# Mutational analysis of a minibinder against a MarR family transcriptional regulator

The starting design was a helical minibinder of 82 residues that laid its third helix against a transcriptional regulator of the MarR family.

Target sequence: MNTDWERNSDVHLQIVLQRAVRKIDGKIGKDFREKGITSSQFSVLDVLYTKGEMRICELIEKVLSTSGNMTVVVKNMEQKGWLYRKSCPKDKRVFLVGLTDEGKKLFENLLPEHRKEIEETYGILSDEERRELIRILKKFKDI

Starting design: SEEEERSRAYRARFLYYSGELAPVIRNSDPPTRREAIELAQALSDAYAAYLAASGEERRRRAMELIDVIFASFWFVEEVRAQ

Folding the sequences together gives this model.
């Protein structure tokens, strides 16, 4: 009892999902990318703004990017004056990082348009559709 | 997988900074050489501990390895700026 319809439906879902994500990623983050901020840099700004100063290893764990060159991302942001580092008093080989006032101001200036992009992108969904999509997508949380 | 990608990234960073610390050890004055040797030891120890760990212990060892990778990165940058 093996049907081609079931296999074709799964492949179709994969294609549609990938295309949707590509389109959404093109819209969300467009403003900060045009201003020269990468998605990795924006993620660092977001985590440090929201949670404050932390160990560098904690920052790396919390940033969702899996791309491998976070030393370059952090170095570039430090050179731009957006984040600072300091040695941990208890262990001088452990570093804390946080946003400078310039980094905080940068993130605060980016937020209004970023929120607008999110609202516009998902505004095509009804409230029920949004809730159902979230419920469905959460099924993949532990795969 | 995500863990496999992280593991490959940690290996690449370990190898890179082990390689960057070697000429500092060979060519620097005693205070800088001593610090480079200590960092190379810490990096080797942290990577070995990460490879040997599993489960939640592996996550903790990965965080320690990340700390040493960044300490090595900033040290090498400071030496190069001199």
């Amino acid at each position: 009892m093996n049907t081609d319809w079931e296999r074709n439906s799964d492949v179709h879902l994969q294609i549609v999902l990938q295309r949707a994500v590509r389109k959404i990623d093109g819209k969300i983050g467009k403003d900060f990318r045009e201003k020269g901020i990468t998605s990795s840099q924006f993620s660092v700004l977001d985590v440090l703004y929201t949670k404050g100063e932390m160990r560098i290893c904690e920052l790396i764990e919390k940033v969702l990017s899996t791309s491998g060159n976070m030393t370059v991302v952090v170095k570039n942001m430090e050179q731009k004056g957006w984040l600072y580092r300091k040695s941990c008093p208890k262990d001088k080989r452990v570093f804390l990082v946080g946003l400078t006032d310039e980094g905080k101001k940068l993130f605060e200036n980016l937020l209004p348009e970023h929120r607008k992009e999110i609202e516009e992108t998902y505004g095509i969904l009804s409230d029920e559709e949004r809730r159902e999509l979230i419920r469905i997508l959460k099924k993949f949380k532990d795969i | 997988s995500e863990e496999e990608e992280r593991s490959r990234a940690y290996r690449a960073r370990f190898l890179y900074y082990s390689g960057e610390l070697a000429p500092v050890i060979r060519n620097s004055d005693p205070p800088t050489r001593r610090e480079a040797i200590e960092l190379a030891q810490a990096l080797s120890d942290a990577y070995a501990a990460y490879l040997a760990a599993s489960g939640e212990e592996r996550r903790r060892r990965a965080m320690e390895l990340i700390d040493v990778i960044f300490a090595s990165f900033w040290f090498v940058e400071e030496v190069r700026a001199q």

All structures were computed, and each change in binding reflects a model's assessment of the predicted interface rather than a measurement.

Along helix 3, binder M63, I66 and F70 covered a largely nonpolar patch around target I56, C57, I60, M70 and V74. Binder A71 lay against target R93 and F95, F73 against T71 and K75, and W74 among I56, R85 and F95. Salt bridges surrounded this core, joining binder R59, D67, E77 and E78 to target E61, R55, K75 and R85, respectively, while E38 reached from helix 2 to target R93. Each design was made from, and compared with, the best one so far, called the reference.

## W74->Y + E77->W

The W74->Y + E77->W design was predicted to bind worse than the starting design. Tyrosine preserved the hydrogen bond to target E78 and the packing against R85 and F95, but touched K75 in place of I56. Binder W77 still leaned on target K75 without being able to pair with its charge. Either loss could have been responsible.

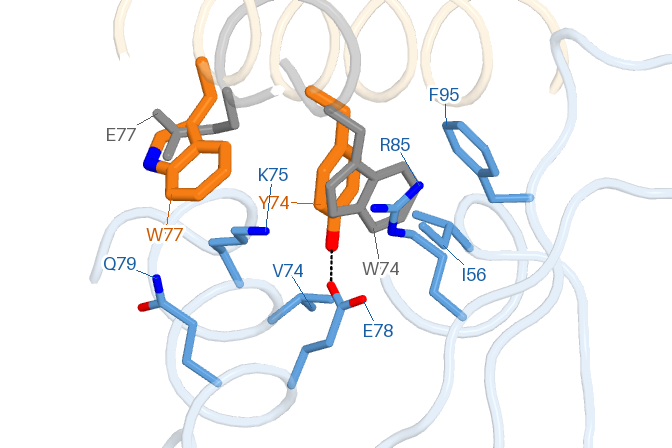
W74->Y + E77->W near target I56, K75, E78, R85 and F95, with old side chains in gray, new ones in orange and target residues in blue. Throughout, dashed lines are the polar contacts of just the one model drawn; the description keeps to bonds found in a majority of the models.

## R59->L + F70->I

Combining R59->L + F70->I was predicted to destabilize the complex severely. Leucine gave up the salt bridge to target E61. Where phenylalanine had spanned target I56, I60, M70, T71 and V74, the shorter isoleucine reached only I56 and C57, and binder I66 also parted from target I60. New packing by binder F73 and W74 apparently could not compensate.

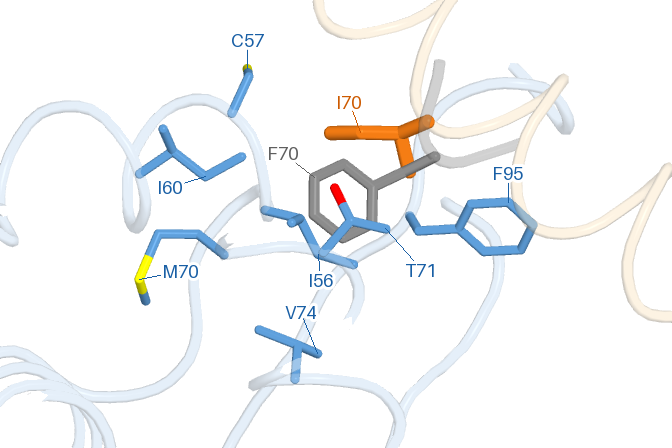
F70->I among target I56, C57, I60, M70, T71 and V74.

## D67->E

D67->E was expected to hurt binding. Glutamate kept the salt bridge to target R55 and still touched C57, but lost the hydrogen bond to the C57 backbone and the packing against V94. Since the charge was unchanged, the extra methylene probably placed the carboxylate less favorably.

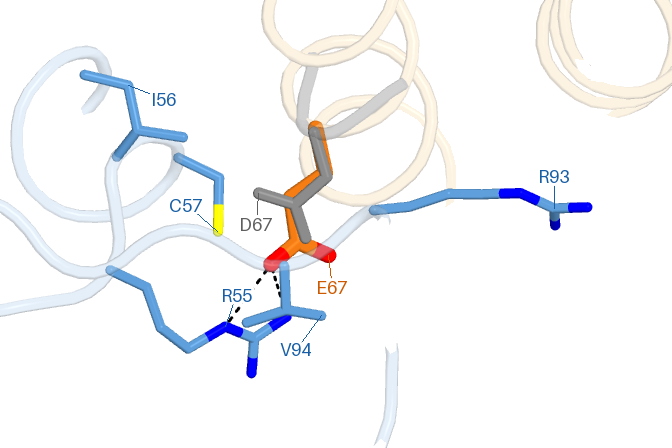
D67->E beside target R55, C57 and V94.

## A71->M

The mutation A71->M was predicted to be highly damaging. Alanine had fitted against target R93 and F95, whereas the methionine design could not be placed reliably on the target. A plausible inference is that helix 3 passed too close here to accommodate a long side chain.

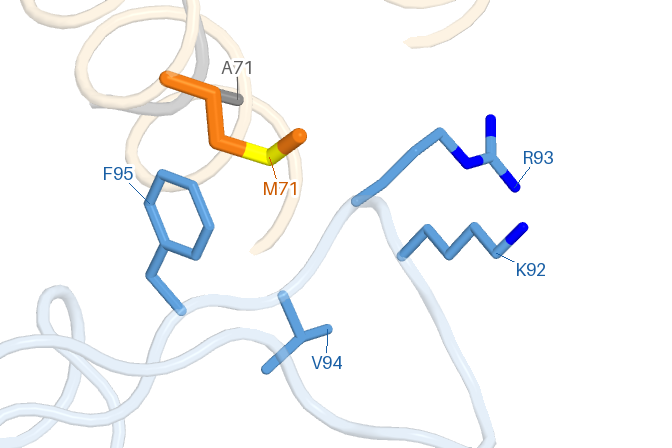
A71->M beside target R93 and F95.

## I66->L + I69->F

Much worse binding was predicted for I66->L + I69->F. In the reference, binder I66 rested on target C57 and I60, while I69 only grazed T71. The new design's position was too uncertain for its contacts to be read, so altered branching at 66 could not be distinguished from added bulk at 69.

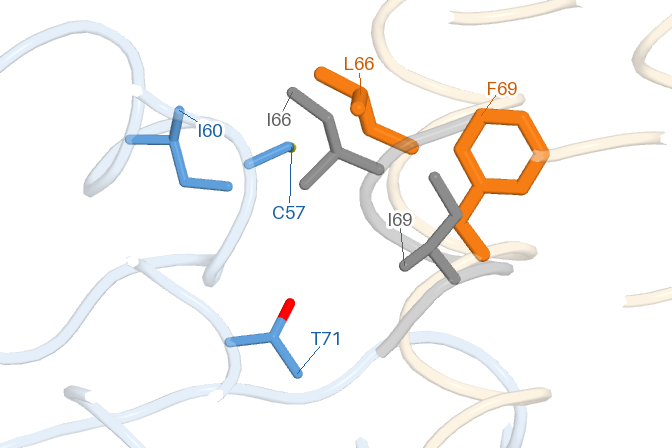
I66->L + I69->F with target C57, I60 and T71.

## L39->I + E77->M

L39->I + E77->M was expected to hurt greatly. Binder L39, on helix 2, had made only glancing contact with target R93, whereas E77 had paired with target K75. Methionine could not supply that charge, but with no dependable model of the complex, the cause remained unresolved.

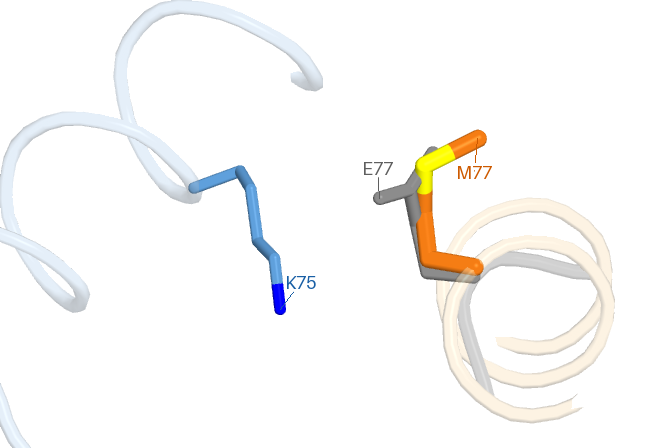
E77->M beside target K75.

## E38->Q + R59->F

The pair E38->Q + R59->F was predicted to destabilize the complex. Glutamine merely brushed target R93, and phenylalanine lay against target E61, so the salt bridges formerly made at these positions disappeared. Binder M63 gained contact with E61 as well, but nonpolar packing seemed a poor substitute for charge pairing on these polar edges.

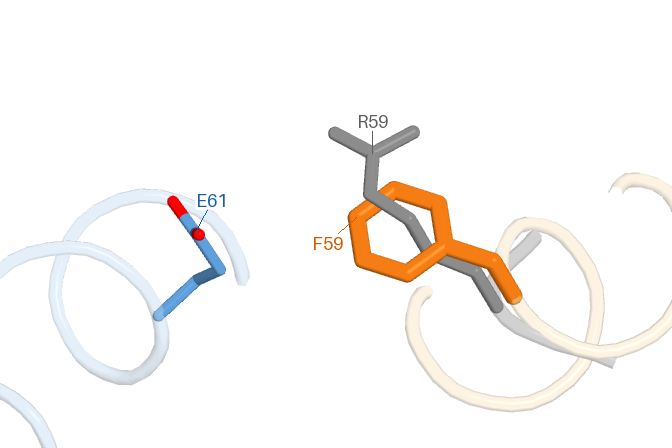
R59->F beside target E61.

## E78->Y

With E78->Y, the design was predicted to bind worse. The binder's glutamate, near the end of helix 3, had formed a salt bridge with target R85, whereas tyrosine found no consistent partner. As the only mutation, it suggested that this peripheral charge pair contributed in its own right.

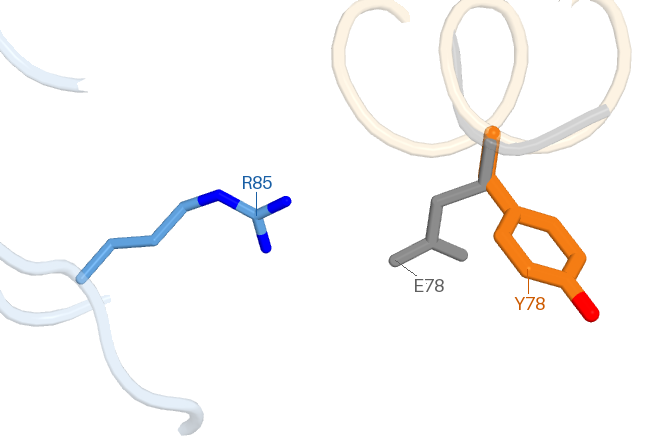
Binder E78->Y beside target R85.

## Y17->D

Y17->D was predicted to be advantageous, and this design replaced the starting one as the reference. The tyrosine on helix 1 had scarcely reached target T71, and aspartate made no lasting contact. Elsewhere, however, binder R13 now packed against and hydrogen bonded to target T71, and binder M63 reached target E61. The benefit therefore appeared indirect, perhaps arising from a small adjustment of helix 1.

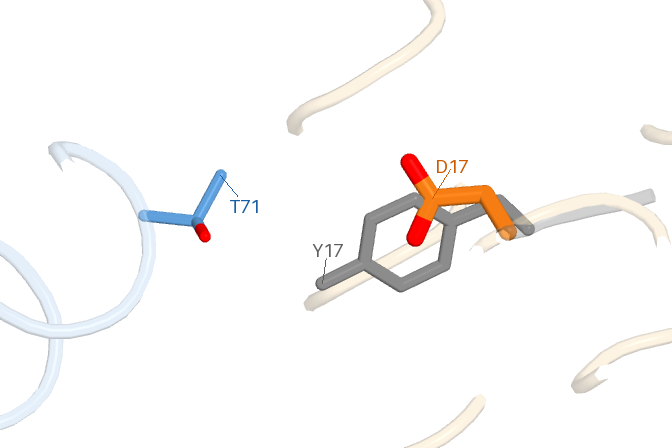
Y17->D near target T71.

## R6->I + F70->R

R6->I + F70->R was predicted to be severely damaging, and no trustworthy binding arrangement emerged. Binder R6 had no stable contact with the target, while F70 occupied the patch around target I56, I60 and V74. Putting a charge on that nonpolar surface was the likelier cause, although the mutations were not examined separately.

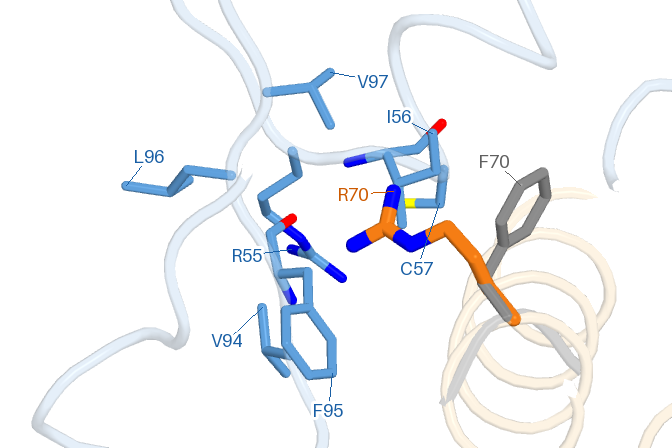
F70->R, overlaid on the earlier design's pose, with target R55, I56, C57 and F95.

## R59->E + E78->V

The design carrying R59->E + E78->V was predicted to bind far worse. Its placement was uncertain, leaving only the former contacts as a guide. Glutamate at 59 would have faced the like charge of target E61, and valine at 78 could not have maintained the salt bridge to target R85.

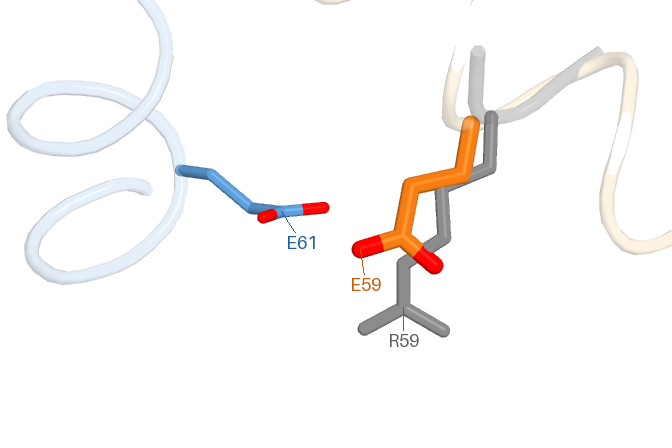
R59->E, overlaid on the earlier design's pose, with target E61.

## I66->M + A71->F

A strong destabilization was predicted for I66->M + A71->F. Methionine only skimmed target C57 and I60, where isoleucine had packed, and binder M63 lost target E61. Phenylalanine kept alanine's contacts with target R93 and F95 and added K92, and binder L39 and W74 also gained interactions. Bulk at 71 may have eased the helix away from the nonpolar patch, consistent with A71->M, but the mutation at 66 could also have been responsible.

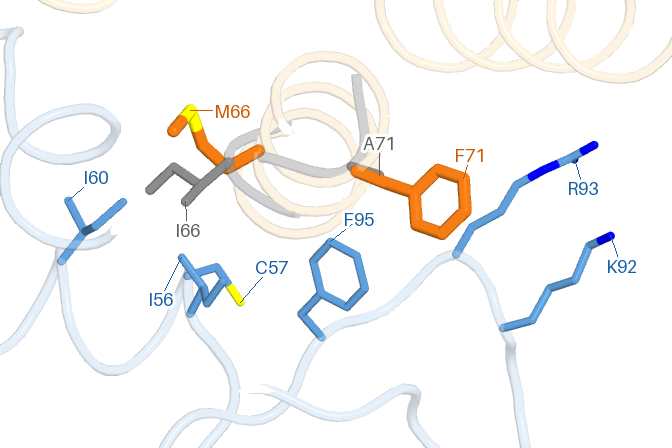
I66->M + A71->F with target C57, I60, K92, R93 and F95.

## D17->F + A42->W

D17->F + A42->W was expected to help, and both mutations were carried forward. On helix 2, tryptophan lay against target R93, which alanine had hardly reached, while F17, like D17, had no persistent contact. Binder D67 regained target V94 and W74 its hydrogen bond to target E78, although R13 stopped packing against target T71. An aromatic face suits an arginine, making W42 a plausible but unisolated source of the gain.

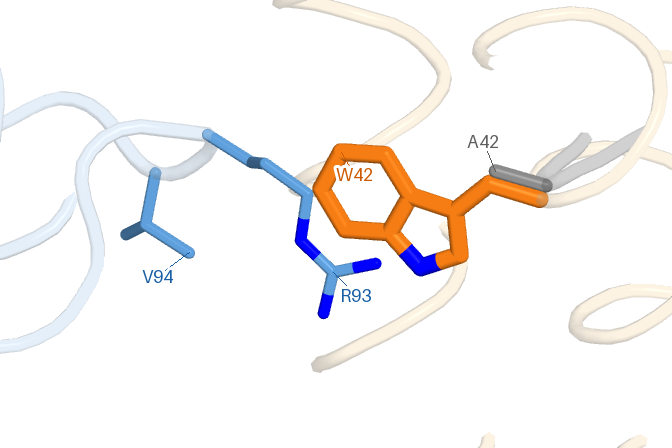
A42->W beside target R93 and V94.

## W42->D + F73->L

Together, W42->D + F73->L were predicted to stabilize the complex, and the design became the reference. Aspartate replaced the packing against target R93 with a salt bridge, while leucine retained phenylalanine's contacts with target T71 and K75. Binder Y10 and F17 settled against target M70 and T71, respectively, and E38 paired with target K92. In exchange, binder D67 lost target V94 and its hydrogen bond to the C57 backbone. The smaller side chains may have let helices 1 and 2 approach more closely.

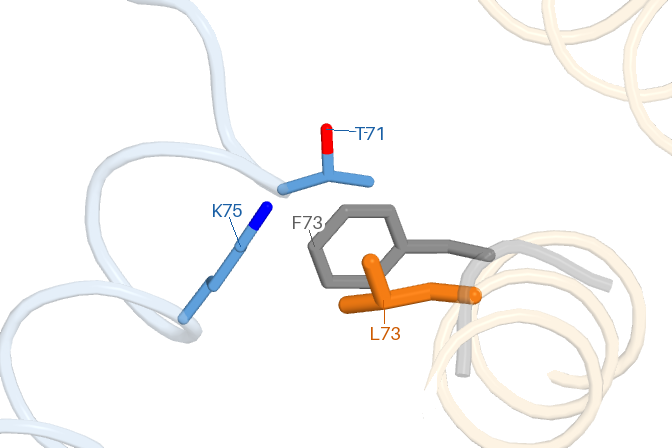
F73->L beside target T71 and K75.

## R13->N + D42->W

R13->N + D42->W was predicted to be tolerated, with binding about level, and the reference was retained. Asparagine only grazed target T71, where arginine had covered both M70 and T71, and tryptophan exchanged the salt bridge to target R93 for packing. The recently gained contacts of binder Y10, F17 and E38 vanished, while D67 recovered target V94. These flanks apparently allowed more than one comparable arrangement.

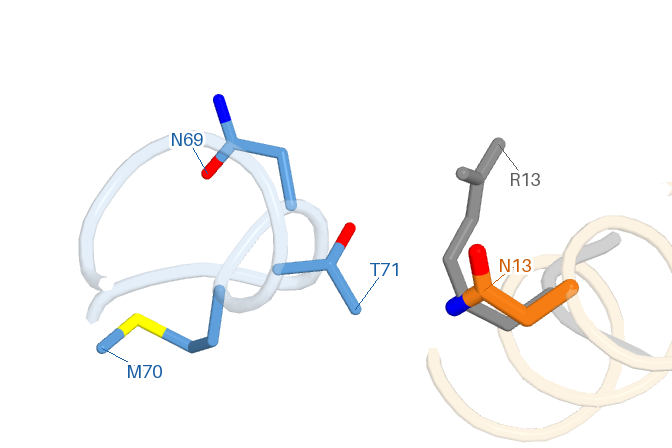
R13->N near target N69, M70 and T71.

## E2->D + E77->D

E2->D + E77->D was expected neither to help nor to hurt appreciably, and was not adopted. Binder position 2 stayed out of the interface, and D77 preserved both the packing and the salt bridge with target K75. Binder Y10 and F70 lost touch with target M70 at little apparent cost. At 77, the exact length of the acid seemed unimportant.

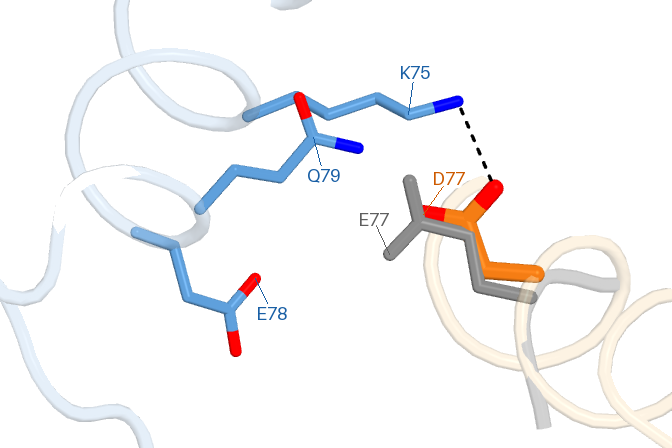
E77->D near target K75, E78 and Q79.

## R59->H + D67->S

Worse binding was predicted for R59->H + D67->S. Histidine packed against target E61 and hydrogen bonded to it, but no longer formed a salt bridge. Serine lost the pairing with target R55 and made only faint contact with C57 and R93. The weakened charge complementarity probably explained the result, though its division between the positions was unknown.

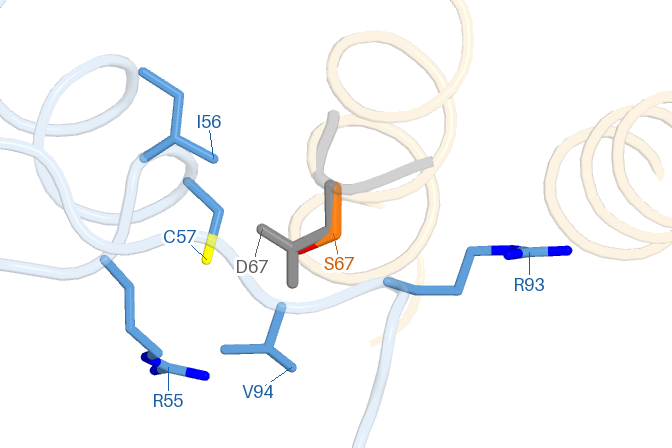
D67->S near target R55, C57 and R93.

## R13->Q + W74->Y

The combination R13->Q + W74->Y was predicted to be damaging. Glutamine traded packing against target M70 and T71 for hydrogen bonds to T71 and the G68 backbone. Tyrosine kept tryptophan's partners, including the hydrogen bond to target E78, but the binder's own E78 lost its salt bridge to target R85. Both designs containing Y74 thus fell behind, hinting that the larger ring fitted better, although neither isolated it.

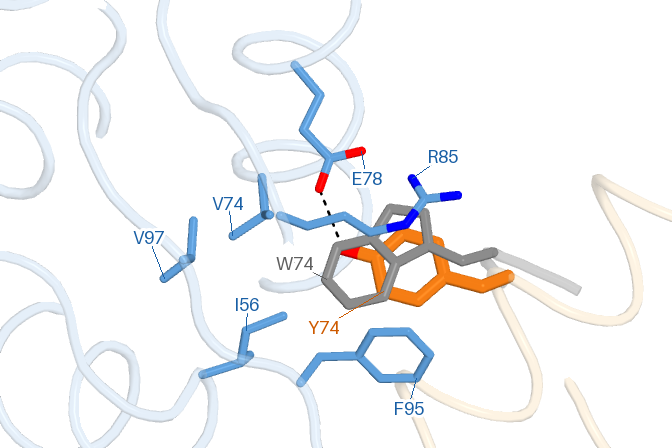
W74->Y among target I56, E78, R85 and F95.

## The final design: Y17->F + A42->D + F73->L

The best design overall was the one produced by W42->D + F73->L. It differed from the starting design by Y17->F + A42->D + F73->L and was predicted to bind far better.

Final sequence: SEEEERSRAYRARFLYFSGELAPVIRNSDPPTRREAIELAQDLSDAYAAYLAASGEERRRRAMELIDVIFASLWFVEEVRAQ

Its interface was modelled with confidence and retained helix 3 at the center. On helix 1, Y10, R13 and F17 covered target M70 and T71. On helix 2, E35, E38 and D42 formed salt bridges with the target loop bearing K92 and R93, and L39 rested against R93. Binder R80 lay near the like charge of target K75, a possible liability that went untested.

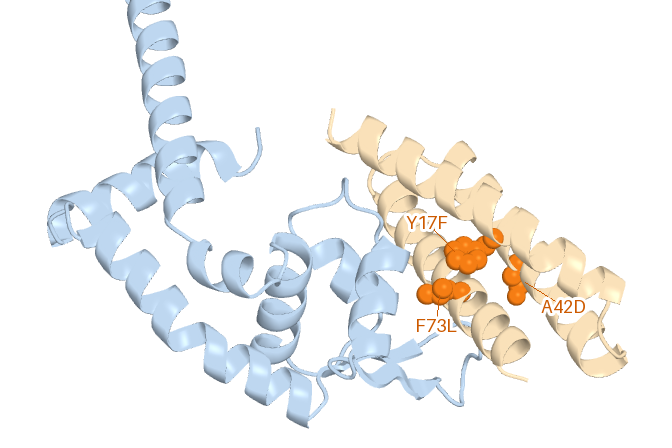
The whole final complex, with the target in pale blue, the binder in pale orange and side chains that differ from the start as orange spheres.

## What the target wanted from a binder

The predictions favored a closely fitted nonpolar face on helix 3, with M63, I66 and an aromatic F70 over the patch around target I56, C57 and I60, a small alanine at 71, and tryptophan at 74 beside target R85 and F95. Leucine sufficed at 73. Around this core they favored complementary charges: arginine at 59 for target E61, aspartate rather than glutamate at 67 for R55, either acid at 77 for K75, and glutamate at 78 for R85.

The predicted gains accompanied new contacts on the flanks, where helix 1 met target M70 and T71, and an acid or an aromatic ring at binder position 42 engaged target R93. Although many mutations were assessed only in pairs, the predictions consistently argued against enlarging binder A71, replacing I66, F70 or W74 with the alternatives tried, and neutralizing or reversing the charges that paired helix 3 with the target.